Interviewer: The target is an Immunity protein 52 domain-containing protein from Alphaproteobacteria.

Target sequence: MPLARKIVLHSPLSDEALLTGFVEQCLAEGVSLLAIVGPGANDLEERVDWIVVGDGSDPKRFLCTTSHPDEPLDDVLNLAKAWEADPGDNVEQVFL

Starting minibinder: SMEENRRKIEFVHRELAKVLAGRDSTLKVEVDPEKGLLIIYVSVHGVEMIFRFPVSSDAERVVSAVRNVFEWYIKKHRQ

The two are predicted to dock like this:
Amino acid sequence: MPLARKIVLHSPLSDEALLTGFVEQCLAEGVSLLAIVGPGANDLEERVDWIVVGDGSDPKRFLCTTSHPDEPLDDVLNLAKAWEADPGDNVEQVFL
Amino acid sequence: SMEENRRKIEFVHRELAKVLAGRDSTLKVEVDPEKGLLIIYVSVHGVEMIFRFPVSSDAERVVSAVRNVFEWYIKKHRQ
């Protein structure tokens, strides 16, 4: 099954080696939001942003990131649900 | 380019400010050229949000995505 267009990624990661491949999958499948929740979310968002931007030469790479180190999960899920408001949009939670 | 970035900042700020007009809110839009990011800092009714996009992002898509979140928070707070 393809990824949902809106993702809540839990921080910290269990397997740091999976991050780059996951972010590239998000870009390839048209994920529009990656909201990061939990301890270390700010640092993880920074690492994600570096991957998304790459060398800065590809204008088709689109992914909004947010980080929420101290917010309740339900608040982050609600933000993700409101994102872009596309019909049938699900929010997928991911643990790496 | 710096000129394209400035136009993008002005467009995004202008469009999002319309949604926030007359509300307890703050809005800042900037580009971080070292990281290649467009960053939107917003506070609405004391709830702070920061959205980061690649600087190359389509400005209308950025506005559309963020506007929907603003409208959701506004509705929730008014009810």
């Amino acid at each position: 099954m393809p990824l949902a267009r809106k993702i809540v990624l839990h921080s910290p990661l269990s397997d740091e080696a999976l991050l780059t491949g996951f972010v590239e999958q998000c870009l390839a499948e048209g994920v529009s939001l990656l909201a990061i929740v939990g301890p270390g979310a700010n640092d993880l968002e920074e690492r994600v942003d570096w991957i998304v931007v790459g060398d800065g030469s590809d204008p088709k790479r689109f992914l909004c990131t947010t980080s929420h180190p101290d917010e309740p999960l339900d608040d982050v899920l609600n933000l993700a649900k409101a994102w872009e408001a596309d019909p049938g949009d699900n929010v997928e939670q991911v643990f790496l | 380019s710096m000129e394209e970035n400035r136009r993008k900042i002005e467009f995004v700020h202008r469009e999002l400010a319309k949604v926030l007009a007359g509300r307890d809110s703050t809005l800042k839009v900037e580009v971080d050229p070292e990281k290649g990011l467009l960053i939107i800092y917003v506070s609405v009714h004391g709830v702070e949000m920061i959205f980061r996009f690649p600087v190359s992002s389509d400005a209308e898509r950025v506005v559309s995505a963020v506007r929907n979140v603003f409208e959701w928070y506004i509705k929730k707070h008014r009810q």

All structures and binding effects here are computed predictions, not measurements.

Suppose the first candidate carries D24P/R61E/N68Q. What happens to binding?

Designer: Predicted binding falls sharply, and no reliable pose emerges. In the starting binder, D24 has no steady target contact, while on helix 2, R61 forms a salt bridge with target E84 and N68 rests against target E84 and A85. A glutamate facing E84 could be repelled, but the three mutations cannot be separated. The start remains the current lead.

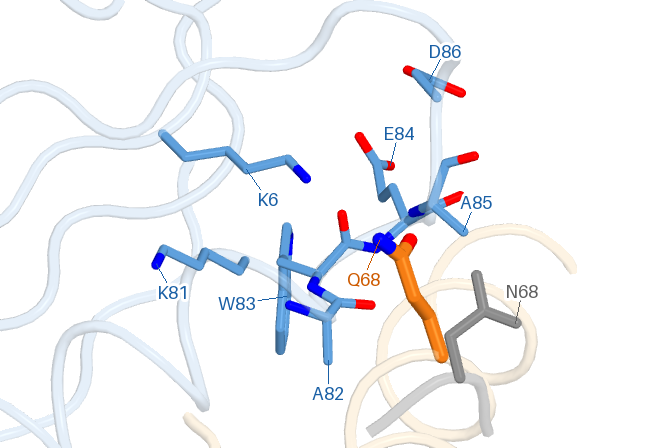
N68Q laid onto the starting pose near target W83, E84 and A85, with the old side chain gray, the new one orange and target residues blue. Only one of the repeated predictions is pictured each time, with dashes for its possible hydrogen bonds; some don't hold up in repeat predictions, and the text doesn't count them.

Interviewer: Is R23E a gain, a loss or neutral?

Designer: A predicted gain. Neither side chain at this loop position touches the target steadily, so the contacts do not explain it. R23E is carried forward into the current lead.

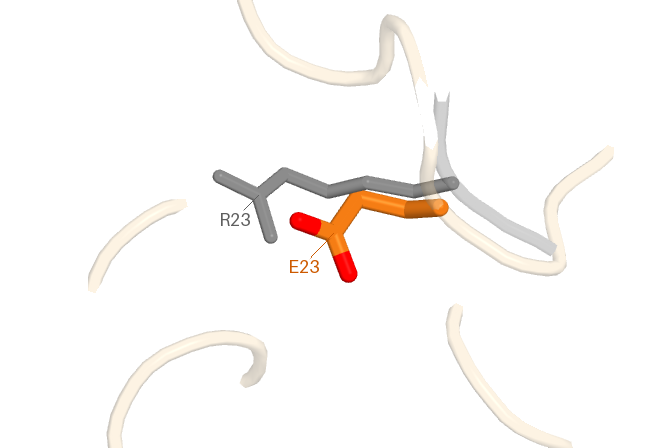
R23E, with no target residue near enough to draw.

Interviewer: Does A65I improve on that?

Designer: No, it is a large predicted regression. Binder A65 on helix 2 lies against target W83 and E84; isoleucine meets F62 and W83 instead. The R61 salt bridge to target E84 disappears, and binder M49 and F53 lose target L79 and W83, respectively. The branched side chain probably crowds a snug site.

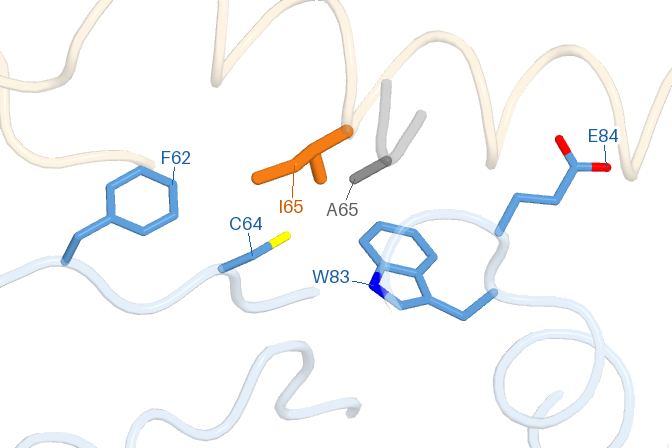
A65I beside target F62, C64, W83 and E84.

Interviewer: What is the impact of R52F on binding strength?

Designer: Computed strength drops steeply. Binder R52 on strand 3 forms salt bridges with target E45 and D49, plus a backbone hydrogen bond with T65. Phenylalanine keeps only packing against the two acids, and the pose shifts. This acidic patch appears to prefer a positive partner.

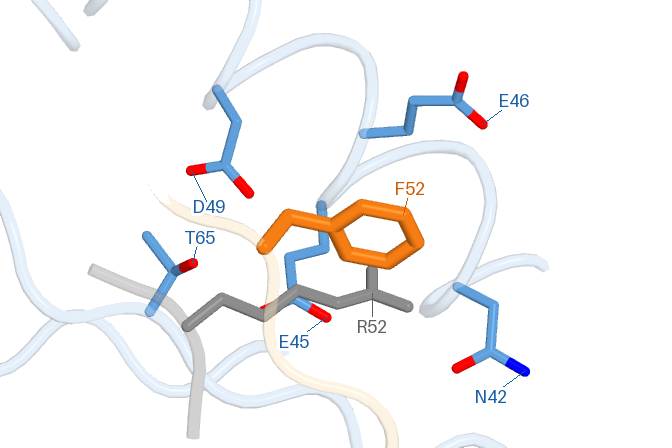
R52F near target E45, D49 and T65.

Interviewer: Does L37R/F53N/V69F favor binding or disfavor it?

Designer: The prediction strongly disfavors it and gives no dependable pose. In the current lead, L37 touches target D49, F53 nestles among target F62, C64 and W83, and V69 meets target A82 and W83. Putting polar asparagine into that hydrophobic cluster is one plausible cost, though either other mutation could contribute.

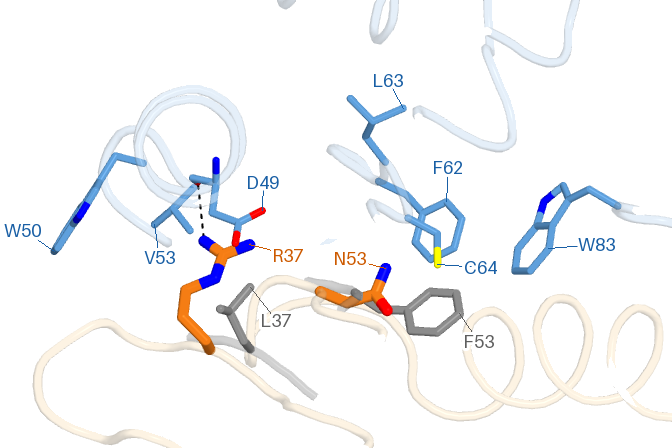
F53N and L37R with target D49, W50, F62, C64 and W83.

Interviewer: Would L37T/R61F/Y73F disrupt binding?

Designer: Yes, severe disruption is predicted, leaving the binder's placement uncertain. Threonine shortens the side chain facing target D49, F61 cannot form a salt bridge with target E84, and Y73, which only grazes target D75 and L79, loses its hydroxyl. No single mutation can take the blame.

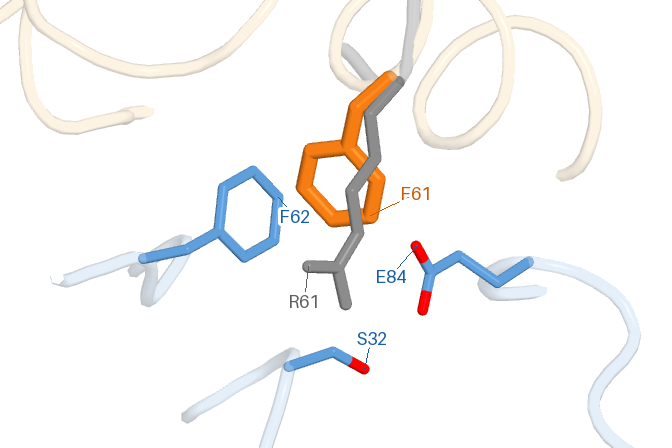
R61F laid onto the current lead's pose, beside target F62 and E84.

Interviewer: What happens if we introduce P54Y/N68M/W72Q?

Designer: Modelled binding decreases greatly, again without a trustworthy pose. Binder P54 had touched target V52, N68 had hydrogen-bonded to the backbone of target E84, and W72 had leaned on target N78 and A82. Methionine cannot supply that side-chain bond and glutamine offers less packing surface, so several costs may add up.

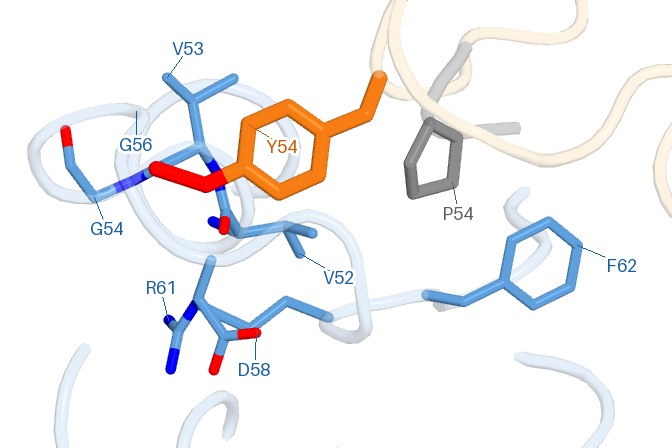
P54Y near target V52, V53 and G56.

Interviewer: How would you label M49L/R52M/R61E: gain, loss or neutral?

Designer: A heavy predicted loss, with no convincing complex. Binder M49 had packed against target L79, and the two arginines had paired with target E45, D49 and E84. Removing both positive charges plausibly spoils the match to this acidic surface, although M49L is not ruled out.

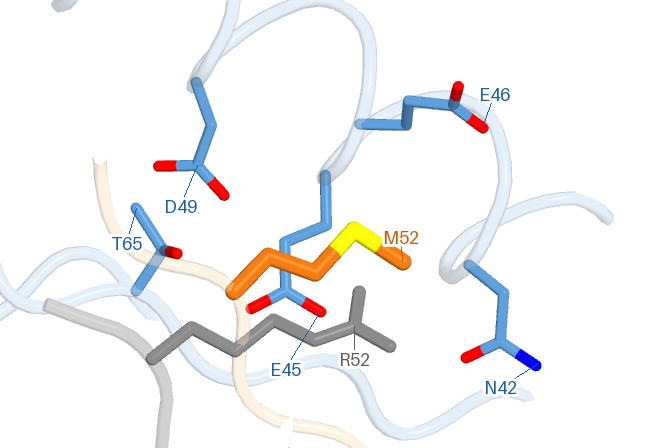
R52M facing target E45, E46 and D49.

Interviewer: Is S25A/N68Q/F70L an improvement?

Designer: Yes, a predicted improvement. Binder positions 25, on strand 1, and 70, on helix 2, have no steady target contact before or after. At 68, the hydrogen bond moves from the backbone of target E84 to that of A85. Glutamine's longer reach may help, but its effect is not isolated. All three join R23E in the current lead.

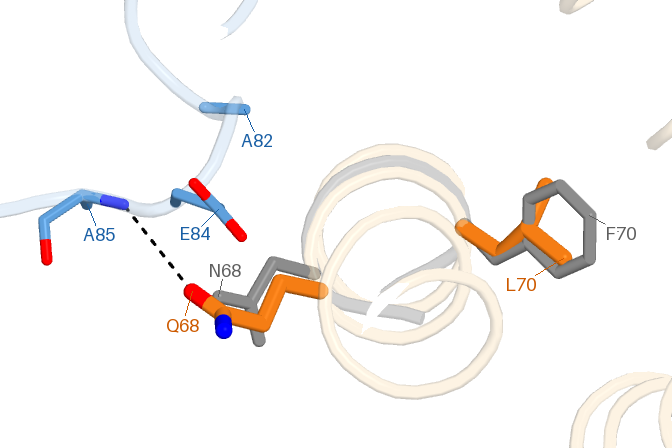
N68Q and F70L, with target A82, E84 and A85.

Interviewer: How does R61H/Q68W/V69L affect binding strength?

Designer: It is expected to fall a long way. Histidine reduces the salt bridge with target E84 to a hydrogen bond. Tryptophan bonds to the backbone of target A82 instead of A85, and leucine adds contact with target L79. Meanwhile, binder V66 and W72 lose target W83 and N78, respectively. Both lost charge and added bulk may unsettle helix 2.

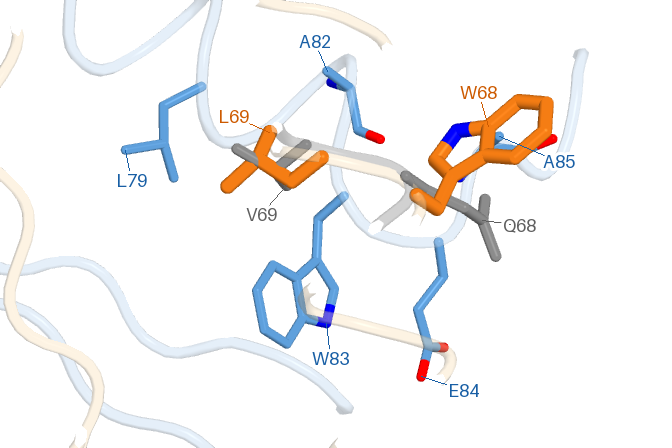
Q68W and V69L against target L79, A82, W83, E84 and A85.

Interviewer: Does R61E alone favor or disfavor binding?

Designer: It strongly disfavors predicted binding. Glutamate still touches target F62, but the salt bridge to target E84 is gone, and binder A65 and V66 lose target E84 and W83, respectively. This single mutation suggests that the charge pair helps seat helix 2 in this pose.

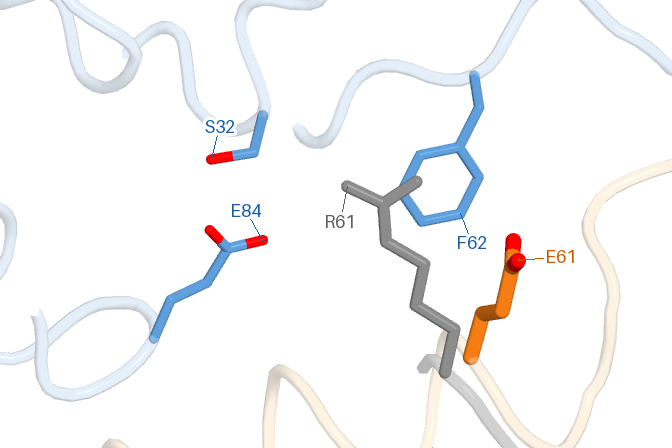
R61E beside target S32, F62 and E84.

Interviewer: Would P54N disrupt binding?

Designer: No, modelled binding looks undisturbed. This strand 3 position trades packing against target V52 for V53, and asparagine hydrogen-bonds to the backbone of target D58 and R61. Binder S56 also gains a bond to target G56. The new bonds may only repay the cost of shedding water. The current lead keeps proline.

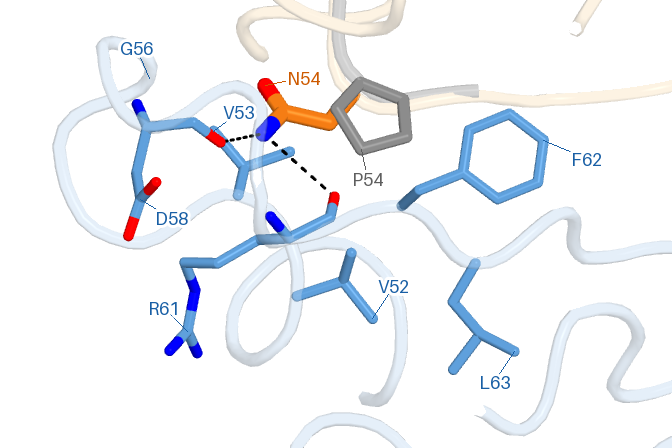
P54N among target V52, V53, G56, D58 and R61.

Interviewer: Say we introduce Y73E. What happens?

Designer: Predicted binding stays about level. The tyrosine on helix 2 only brushes target D75 and L79, and glutamate makes no lasting contact. Target L79 loses binder M49 but picks up F51 and V69, so little seems to be sacrificed. The mutation is not kept.

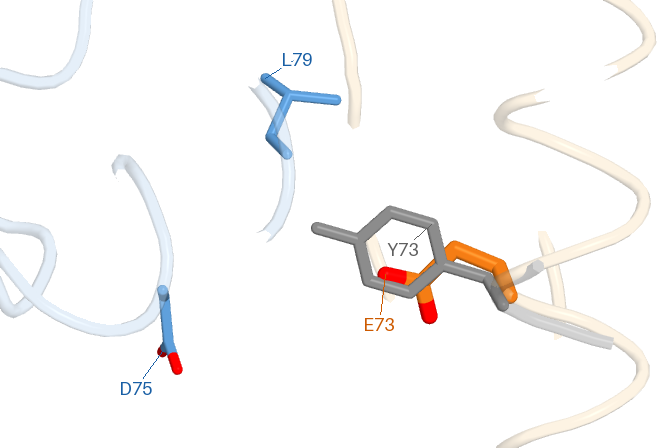
Y73E near target D75 and L79.

Interviewer: Gain, loss or neutral for L37A?

Designer: A computed gain. Leucine on strand 2 had rested on target D49; alanine sits against target W50 and V53 in a shifted pose. Binder R52 gains a salt bridge with target E46 as K35 loses its own, while binder M49 and F51 let go of target L79 and C64. The small side chain may let the sheet settle more favorably. L37A enters the current lead.

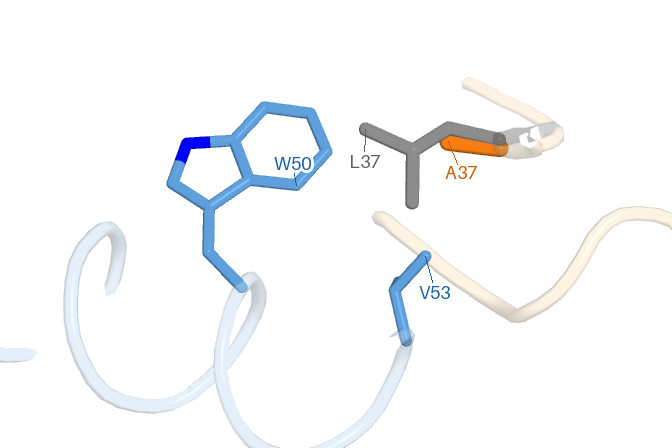
L37A with target W50 and V53, the old binder laid onto the new pose.

Interviewer: Does Y73R improve binding?

Designer: No, it is predicted to be neither better nor worse. In the new pose, binder Y73 hydrogen-bonds to target H68 and E71. Arginine substitutes a salt bridge with E71, while binder W72 swaps target N78 for H68. It looks like an even exchange, and tyrosine stays.

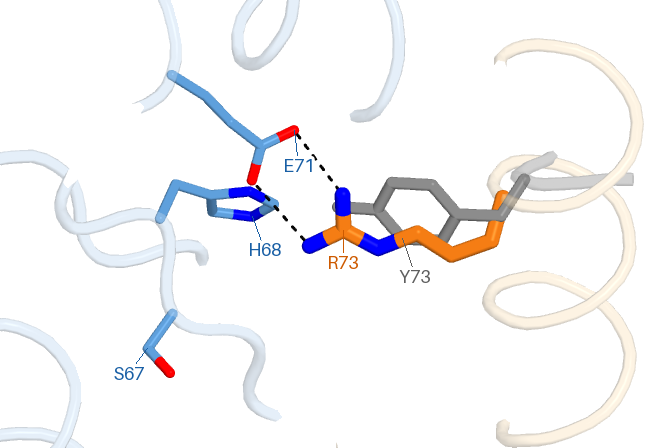
Y73R beside target S67, H68 and E71.

Interviewer: What impact does R61E have on this lead?

Designer: Computed binding strength is essentially unaffected. Binder R61 now touches target F62 without pairing with E84, and glutamate preserves that packing. This probably explains the contrast with the earlier R61E candidate: there is no longer a salt bridge to lose. Arginine is retained.

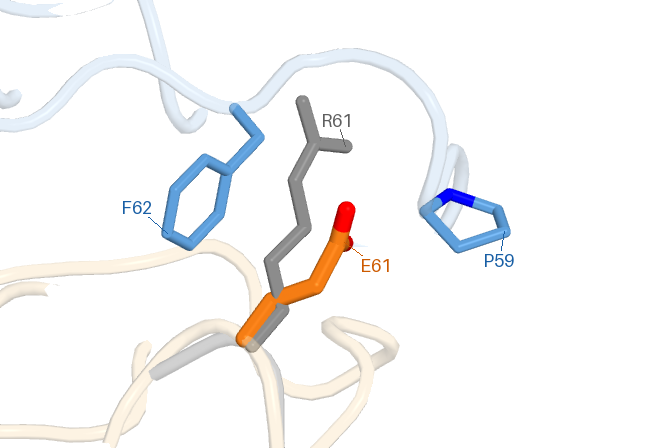
R61E near target P59 and F62.

Interviewer: Does R52E favor binding or disfavor it?

Designer: The prediction disfavors it. Binder R52 forms salt bridges with target E46 and D49 and lies against W50. Glutamate gives those up and puts a negative charge beside D49, while binder A37 loses target W50. Lost attraction and added repulsion are the likely causes, and the current lead stands.

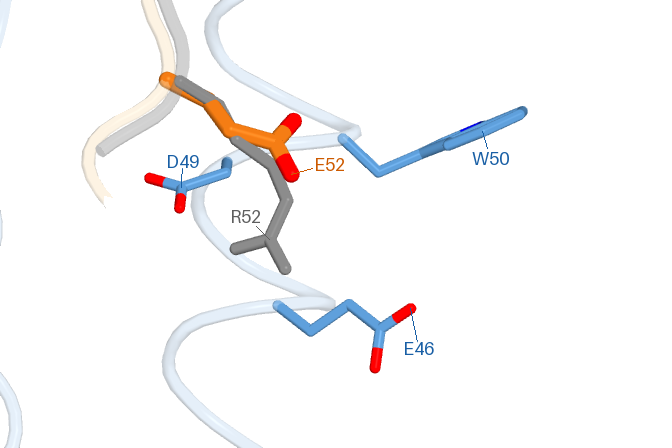
R52E facing target E46, D49 and W50.

Interviewer: Which design comes out best overall?

Designer: The one carrying R23E/S25A/L37A/N68Q/F70L. It is predicted to bind far better than the start, with a confidently modelled interface.

Final sequence: SMEENRRKIEFVHRELAKVLAGEDATLKVEVDPEKGALIIYVSVHGVEMIFRFPVSSDAERVVSAVRQVLEWYIKKHRQ

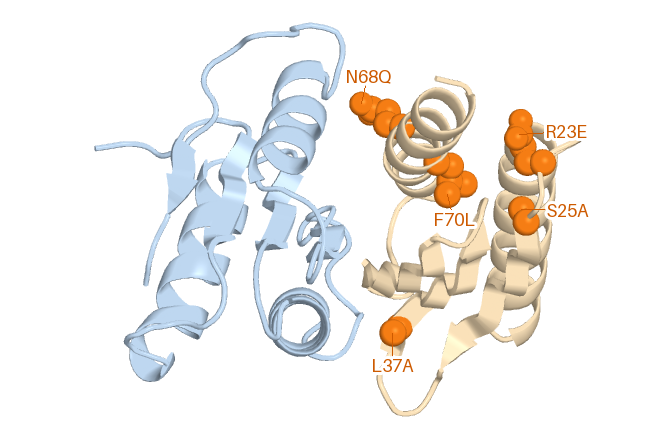
The final complex, with the target pale blue, the binder pale orange and side chains that differ from the start as orange spheres.

Interviewer: What does this target want from a binder?

Designer: The predictions favor arginine at binder position 52, facing target E46 and D49, and a small alanine at 37 against target W50 and V53. They also favor a close hydrophobic fit: binder F53 and A65 against target F62, V69 against target W83, and W72 against target L79 and A82. Binder Q68 reaches the target backbone, though the evidence for 53, 68, 69 and 72 comes only from combined mutations. Position 54 accepts proline or asparagine, and 73 accepts tyrosine or arginine beside target E71.

They argue against phenylalanine or an acid at 52, extra bulk at 65, and reversing the charge at 61 whenever the pose pairs it with target E84.